The binder covers a surface where helices bearing tyrosine, tryptophan and histidines meet a β-sheet carrying arginines, with a proline-containing loop alongside. This surface belongs to a BrnT family toxin from Chloroflexota, and the binder is an antibody Fv. Every structure and binding outcome here is a computational prediction, not a measurement.

Target sequence: MWIEDLIWDDYNTEHIAWHQVERREVEEAVWGDVWFKKGPGKKRYYAYSQTREGRYLFVVLDREYDNYFYVVTARDMDDNDKRLYRRGRRR

Starting Fv: VH: QVQLVQSGAEVKKPGASVKVSCKVSGYSFDDAYVHWVRQAPGKGLEWMGGFLIIYGELIYAQKFQGRVTMTEDTSTDTAYMELSSLRSEDTAVYYCATVGNPRSDFPSLSPWGRGTLVTVSS VL: QSALTQPPSASGSPGQSVTISCTGTSSDVGNYGAVSWYQQHPGKAPKLMIYEVYRRPSGVPDRFSGSKSGNTASLTVSGLQAEDEADYYCSSFDSSTKTLVFGTGTKVTVL

In silico complex, binder last:
């Protein structure tokens, strides 16, 4: 799967800030070595990755058109997320 | 407008199971993030479980873990909640509800179905 | 699972204001954006009145407002009308248990 660009607005920027995540960190993670998981419905995806500083992020995305994705939210991975990420990455 | 149509009232004996359906209809074709909430007669609202967007997983309230199963049939846009090993204290109205803003971090429930009365009596 | 604490009842005359409290913890009510409020008339399903602490869904009159301070959220119903007589429940997502928690409920009476 390929991400062409991310869609940002004031709402999603505020939501990731609740988890102390900055737009820059999501961009680093998503355009790095990312593992994707398809979510429920037609457009929902989950991205597992790390920032350049090594912060483990879980990112919720909606594919809006082509490969432009709306950032729904982002947070630190919990232990279960890290287990899934490590397993998916080794493939 | 999104509408939730629930199956009809049921009467069950202790130890049985019940499976309540919730058909989602309307202009939203994204998978509904259906949650189940019950309300015993004269009592408050009690969350049973649902898919939590920010965790990307279906979670059951601990009280019901092991007795509840929540499933979806995307070909019919129908969600199901099955509760097993029924007891008299499971007598309640069972509601399905969707997440009103699927882009919010925390679930807020809108709209709701009209509820399904499940009566458990011996 | 523990319920959020609400007063069991509140009342006001038409045109007055009523404020309902909802007290929880730093892992639920104290979280950013975690709190919602629901109105329930007898025999009806709950209706979402406030989400993310203070936001109103489309169609909810602006006389319904929400706020919070620390671990206590508040719903204020101003300009009370007869139709506002109902049960009101807060809810909050508890991040420590990954659980949606409802309050104990408040019966509002319009005198």
């Amino acid at each position: 799967m390929w991400i062409e660009d991310l869609i940002w607005d004031d709402y999603n920027t505020e939501h990731i800030a609740w988890h102390q995540v900055e737009r820059r960190e999501v961009e680093e993670a998503v355009w790095g070595d990312v593992w994707f998981k398809k979510g429920p419905g037609k457009k929902r995806y989950y991205a597992y990755s790390q920032t350049r500083e090594g912060r483990y992020l879980f990112v919720v995305l909606d594919r809006e058109y082509d490969n432009y994705f709306y950032v729904v939210t982002a947070r630190d991975m919990d232990d279960n997320d890290k287990r899934l990420y490590r397993r998916g990455r080794r493939r | 407008q999104v509408q939730l149509v629930q199956s009809g009232a049921e009467v069950k004996k202790p130890g049985a199971s019940v499976k309540v359906s919730c058909k989602v209809s309307g202009y939203s074709f994204d998978d509904a993030y259906v949650h189940w909430v019950r309300q015993a007669p004269g009592k408050g609202l009690e969350w049973m479980g649902g898919f939590l967007i920010i965790y990307g997983e279906l979670i059951y309230a601990q009280k019901f873990q092991g007795r509840v199963t929540m499933t979806e049939d995307t070909s019919t846009d129908t969600a199901y909640m099955e509760l097993s090993s029924l007891r008299s204290e499971d007598t309640a109205v069972y509601y399905c509800a969707t997440v009103g803003n699927p882009r919010s971090d925390f679930p807020s429930l809108s709209p709701w179905g009209r509820g399904t009365l499940v009566t458990v009596s011996s | 699972q523990s319920a959020l604490t609400q007063p069991p009842s509140a009342s006001g005359s038409p045109g007055q204001s009523v404020t309902i409290s909802c007290t929880g913890t730093s892992s639920d009510v104290g979280n950013y954006g975690a709190v919602s409020w629901y109105q329930q008339h007898p025999g009806k399903a709950p209706k979402l009145m406030i989400y993310e602490v203070y936001r109103r869904p489309s169609g909810v009159p602006d006389r319904f407002s929400g706020s919070k301070s620390g671990n206590t959220a508040s719903l204020t119903v101003s300009g009370l009308q007869a139709e506002d007589e109902a049960d009101y429940y807060c809810s909050s997502f508890d991040s420590s248990t990954k659980t949606l928690v409802f309050g104990t409920g408040t019966k509002v009476t319009v005198l």

H: and L: mark the binder's heavy and light chains, each numbered sequentially; unprefixed residues are the target's. Each trial is compared with the parent, the best design so far.

In what direction, if any, do aspartate in place of H:Ser104 and serine in place of L:Tyr32 move predicted binding? Neither way; it stays about level. Position H:104 only grazes Tyr11 and His15 with either side chain. The light-chain serine gives up most of tyrosine's packing on Trp18, while H:Phe106 gains contact with His19 and L:Tyr54 a hydrogen bond to Glu14, which may compensate. The parent stays.

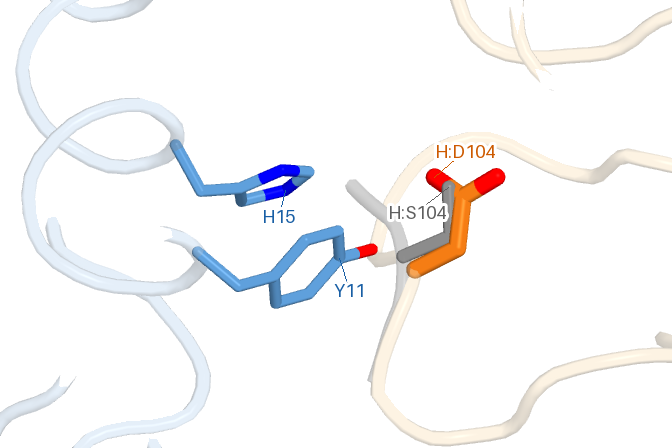
Aspartate in place of H:Ser104 near Tyr11 and His15, with the old side chain gray, the new one orange and target residues blue. Dashes in these pictures mark polar contacts in a single prediction; some don't hold up in repeat predictions, and the text doesn't count them.

True or false: serine in place of H:Asp105 changes predicted binding very little. False; it deteriorates. In CDR-H3, the aspartate rests against His15, Trp18 and Thr73 and hydrogen-bonds to Thr73. Serine instead bonds to His15 and His19, apparently too little to repay the lost packing and charge. The mutation is dropped.

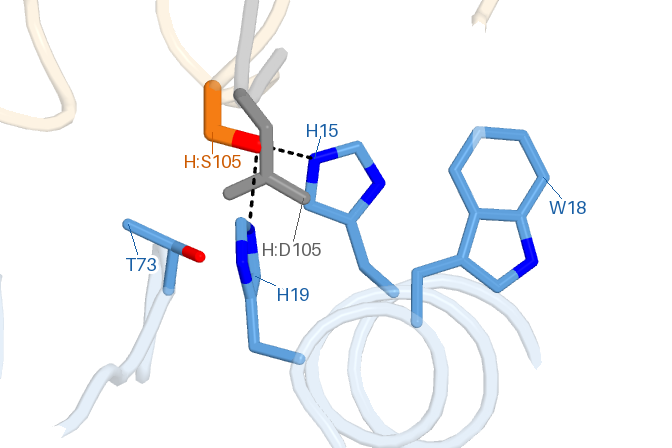
Serine in place of H:Asp105, with His15, Trp18, His19 and Thr73.

True or false: serine in place of H:Asp30, with arginine in place of H:Tyr55, makes a weaker predicted binder. True. Position H:30 has no steady contact before or after. In CDR-H2, tyrosine lies against Arg75, whereas arginine contacts Tyr46 and Phe58 and forms a salt bridge with Asp81. Losing the ring on Arg75, along with H:Ile54's packing on Thr73, may outweigh these gains. Neither mutation is kept.

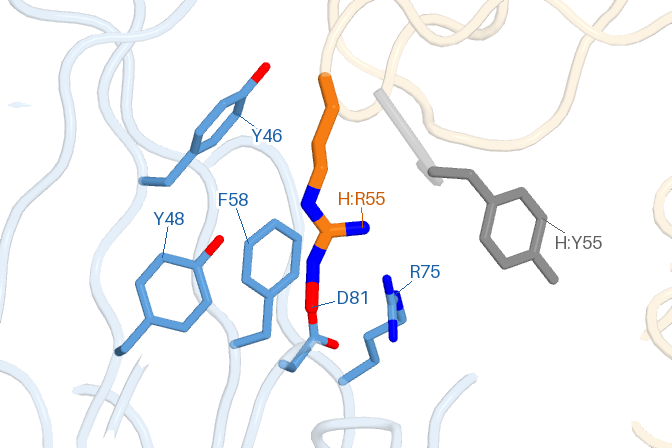
Arginine in place of H:Tyr55, with the old binder superimposed on the new pose, near Tyr46, Phe58, Arg75 and Asp81.

Does tyrosine in place of H:Phe51 weaken or strengthen modelled binding? Neither; it is roughly steady. Both rings sit against Pro40, and tyrosine's hydroxyl allows an extra hydrogen bond to Tyr46. That bond seems to add little, perhaps because it only replaces bonds to water. Phenylalanine stays.

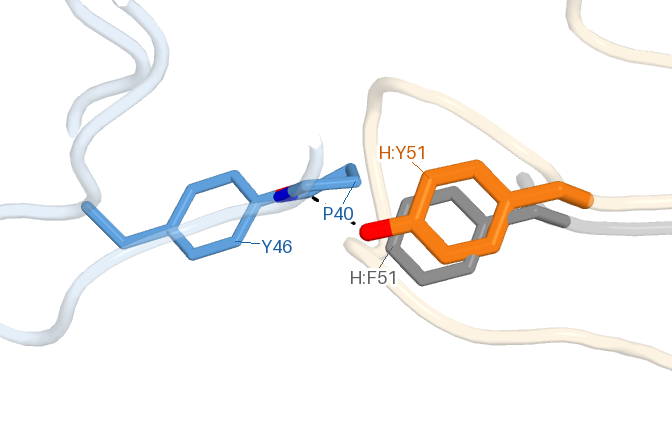
Tyrosine in place of H:Phe51, with Pro40 and Tyr46.

What is the predicted consequence of phenylalanine in place of both H:Asp30 and H:Asp105? Greatly reduced binding. The variant cannot be placed reliably on the target, so its contacts are unknown. A bulky ring may fit poorly where H:Asp105 meets His15, Trp18 and Thr73, but the mutations cannot be judged separately. Both are discarded.

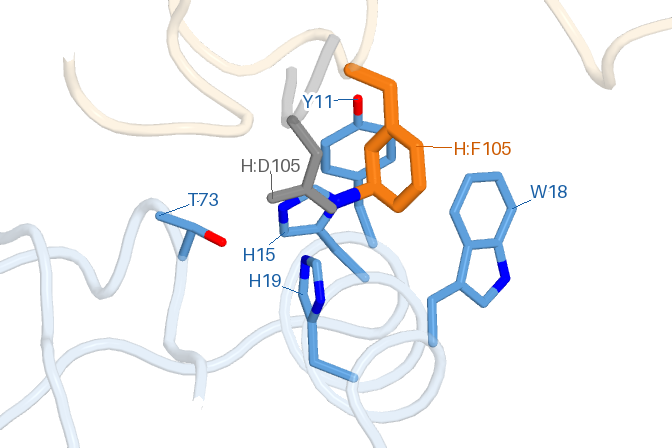
Phenylalanine in place of H:Asp105, near His15, Trp18, His19 and Thr73.

Is predicted binding lower or higher with tyrosine in place of H:Ile54 and methionine in place of H:Asp105? Much lower. Tyrosine keeps isoleucine's contacts with Thr73 and Arg75 and adds a hydrogen bond to His19. Methionine touches all of aspartate's neighbors, plus His19, but lacks its charge and its hydrogen bond to Thr73. That polar loss may matter, although either mutation could be responsible. The parent stands.

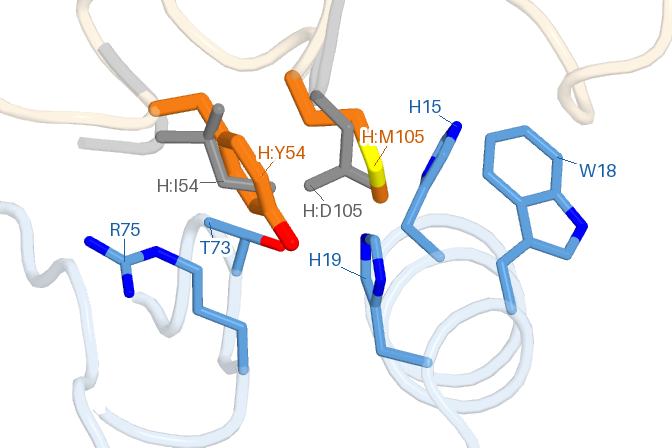
Methionine in place of H:Asp105 and tyrosine in place of H:Ile54, with His15, Trp18, His19, Thr73 and Arg75.

Which way, if any, does aspartate in place of H:Ile53 move predicted binding? Upward. This CDR-H2 isoleucine only brushes Arg44, Tyr46 and Val60 on the sheet. Aspartate forms a salt bridge with Arg44 and a hydrogen bond to Tyr46, so a carboxylate appears to suit these polar neighbors better than a hydrocarbon. This design becomes the parent.

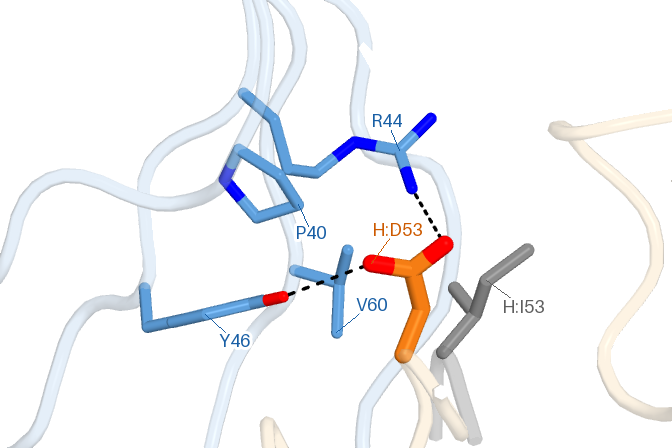
Aspartate in place of H:Ile53, with Arg44, Tyr46 and Val60.

True or false: valine in place of H:Tyr33 leaves predicted binding much as it is. False; it deteriorates sharply. In this parent the CDR-H1 tyrosine only skims Arg44, and valine only skims Pro40. Yet H:Asn101 loses its hydrogen bond to Tyr11, and H:Arg103 its contacts with His15 and Val72, suggesting that the ring helps position CDR-H3. Tyrosine is retained.

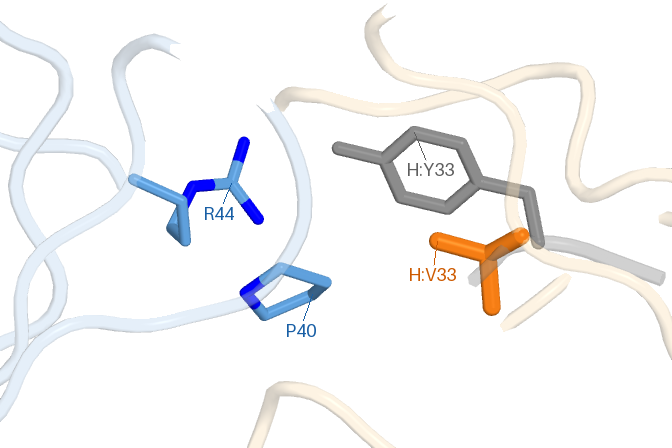
Valine in place of H:Tyr33, with Pro40 and Arg44.

True or false: proline in place of H:Asp53, with phenylalanine in place of L:Tyr32, weakens predicted binding. True. Phenylalanine packs on Trp18 as tyrosine does. Position H:53 now makes backbone hydrogen bonds to Arg44 and Tyr46, but proline cannot form the salt bridge, the likelier cost in this pair. Neither is adopted.

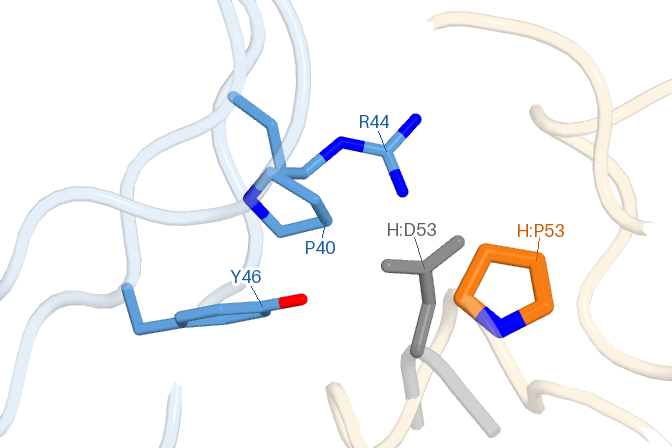
Proline in place of H:Asp53, with Pro40, Arg44 and Tyr46.

Does tryptophan in place of H:Ile54 weaken or strengthen expected binding? It weakens it. Tryptophan preserves the packing and backbone hydrogen bond at Arg75 and also reaches His19 and Thr73. However, CDR-H3 loses hydrogen bonds to Tyr11 and His15, and H:Asp105 no longer packs on Thr73, as though the large ring crowds that loop. Isoleucine stays.

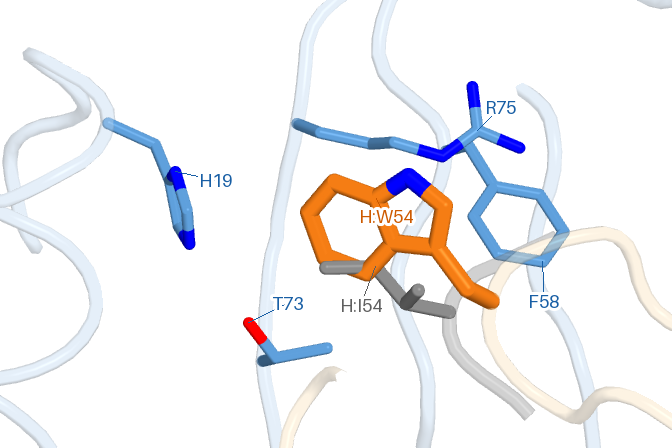
Tryptophan in place of H:Ile54, with His19, Thr73 and Arg75.

What does tryptophan in place of H:Asp53 do to modelled binding? It reduces it greatly. The ring spreads over Arg44, Val60 and Val72, with a backbone hydrogen bond to Tyr46, but the salt bridge is gone. Hydrophobic contact seems a poor substitute for charge pairing here, and aspartate remains.

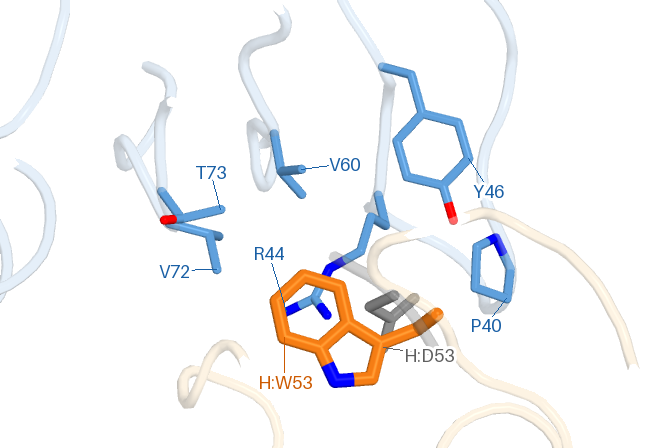
Tryptophan in place of H:Asp53, with Arg44, Tyr46, Val60 and Val72.

Is predicted binding lower or higher with isoleucine in place of H:Asp53 and lysine in place of L:Tyr54? Far lower. Restoring isoleucine trades the bonds to Arg44 and Tyr46 for glancing contact with Arg44 and Val60. In CDR-L2, lysine loses tyrosine's faint touch on Glu14, despite its complementary charge. The reversion probably explains part of the drop; lysine's share is unknown. Both are set aside.

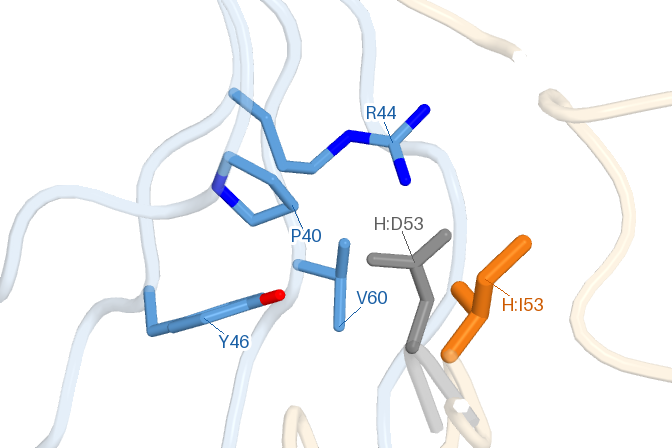
Isoleucine in place of H:Asp53, with Arg44, Tyr46 and Val60.

In what direction, if any, does aspartate in place of H:Phe51 move predicted binding? Steeply downward. Packing on Pro40 disappears, and aspartate finds no lasting partner. Nearby, H:Asp53 and H:Ile54 lose hydrogen bonds to Tyr46 and Arg75. Since tyrosine is tolerated here, an aromatic face against the proline seems to be what counts. The parent is unchanged.

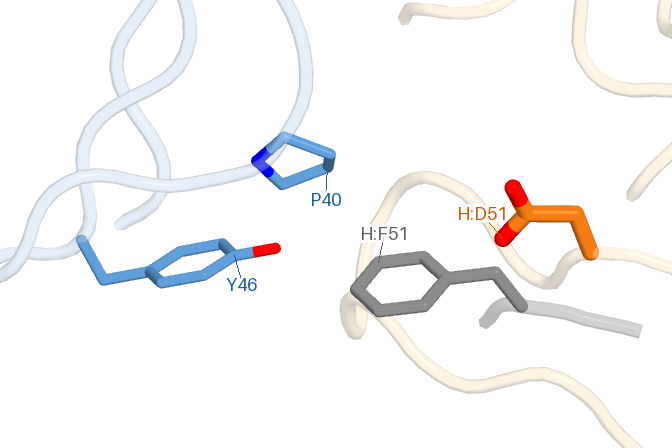
Aspartate in place of H:Phe51, with Pro40 and Tyr46.

True or false: methionine in place of H:Ser28, with valine in place of H:Phe106, changes predicted binding very little. False; it improves. Serine only grazes Lys42, and neither methionine nor either residue at H:106 holds a steady contact. Elsewhere, H:Asp53 now bonds to Arg44 and Tyr46 through its backbone, while H:Arg103 loses Asp62 and Val72. These contacts do not clearly explain the gain, and neither mutation can be credited alone. Both enter the new parent.

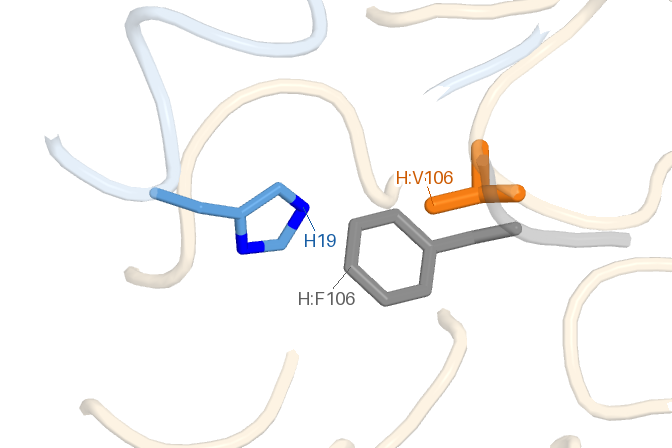
Valine in place of H:Phe106, with His19.

True or false: asparagine in place of L:Arg55 makes a weaker predicted binder. True, much weaker. This CDR-L2 arginine lies against Tyr11 and forms a salt bridge with Glu14. Asparagine does neither, presumably because it is short and neutral, and heavy-chain backbone bonds to Arg44 and His15 also vanish. Arginine is kept.

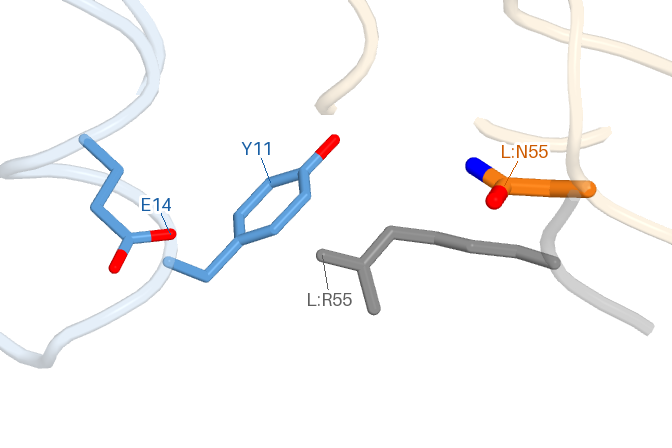
Asparagine in place of L:Arg55, with Tyr11 and Glu14.

Does asparagine in place of H:Asp53 weaken or strengthen predicted binding? It weakens it severely. The salt bridge and backbone hydrogen bonds give way to marginal contact with Arg44 and Tyr46. Asparagine is nearly the same shape as aspartate, so the result points to charge as the key property. Aspartate stays.

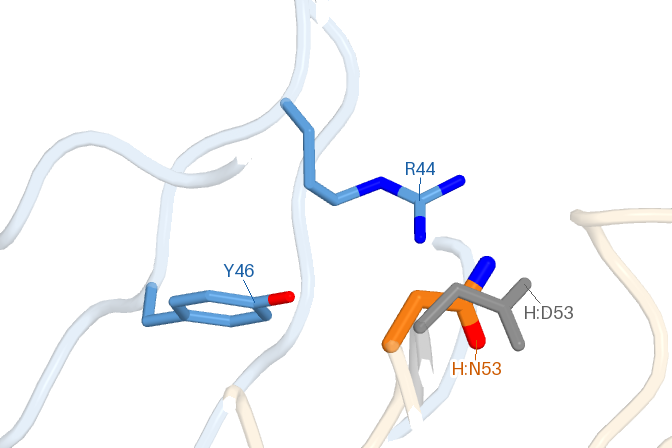
Asparagine in place of H:Asp53, with Arg44 and Tyr46.

The best design overall carries H:Met28, H:Asp53 and H:Val106. It is predicted to bind better than the starting Fv, with a confidently modelled interface.

Final Fv: VH: QVQLVQSGAEVKKPGASVKVSCKVSGYMFDDAYVHWVRQAPGKGLEWMGGFLDIYGELIYAQKFQGRVTMTEDTSTDTAYMELSSLRSEDTAVYYCATVGNPRSDVPSLSPWGRGTLVTVSS VL: QSALTQPPSASGSPGQSVTISCTGTSSDVGNYGAVSWYQQHPGKAPKLMIYEVYRRPSGVPDRFSGSKSGNTASLTVSGLQAEDEADYYCSSFDSSTKTLVFGTGTKVTVL

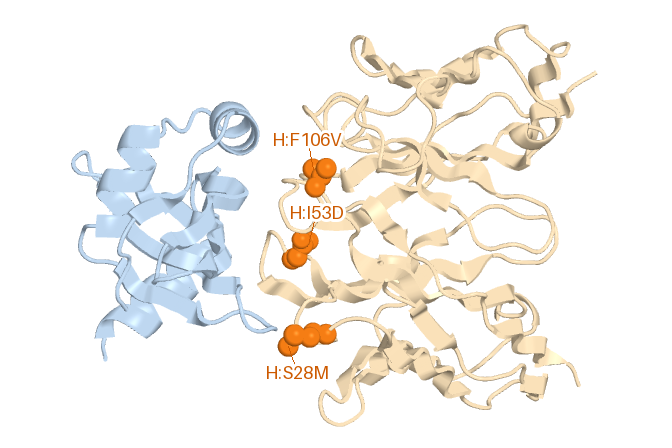
The whole final complex, with the target pale blue, the binder pale orange and side chains that differ from the start as orange spheres.

On the sheet and its loop, the predictions favor a negative charge at H:53 facing Arg44, and aromatic rings at H:51 and H:33 by Pro40. They also support keeping isoleucine at H:54 and, less certainly, tyrosine at H:55 against Arg75. On the helical side, they favor aspartate at H:105 among His15, Trp18, His19 and Thr73, and a long, positive side chain at L:55 spanning Tyr11 and Glu14. The bonds from H:Asn101 to Tyr11, L:Glu52 to Tyr11 and His15, H:Arg103 to His15 and Glu64, and L:Lys98 to Asp78 also support the modelled interface, though these positions are untested.

The predictions disfavor neutralizing H:53, H:105 or L:55, removing the rings at H:33 or H:51, and putting bulky aromatics at H:54. Extra contacts are not expected to help when they cost a well-placed charge pair or unsettle CDR-H3.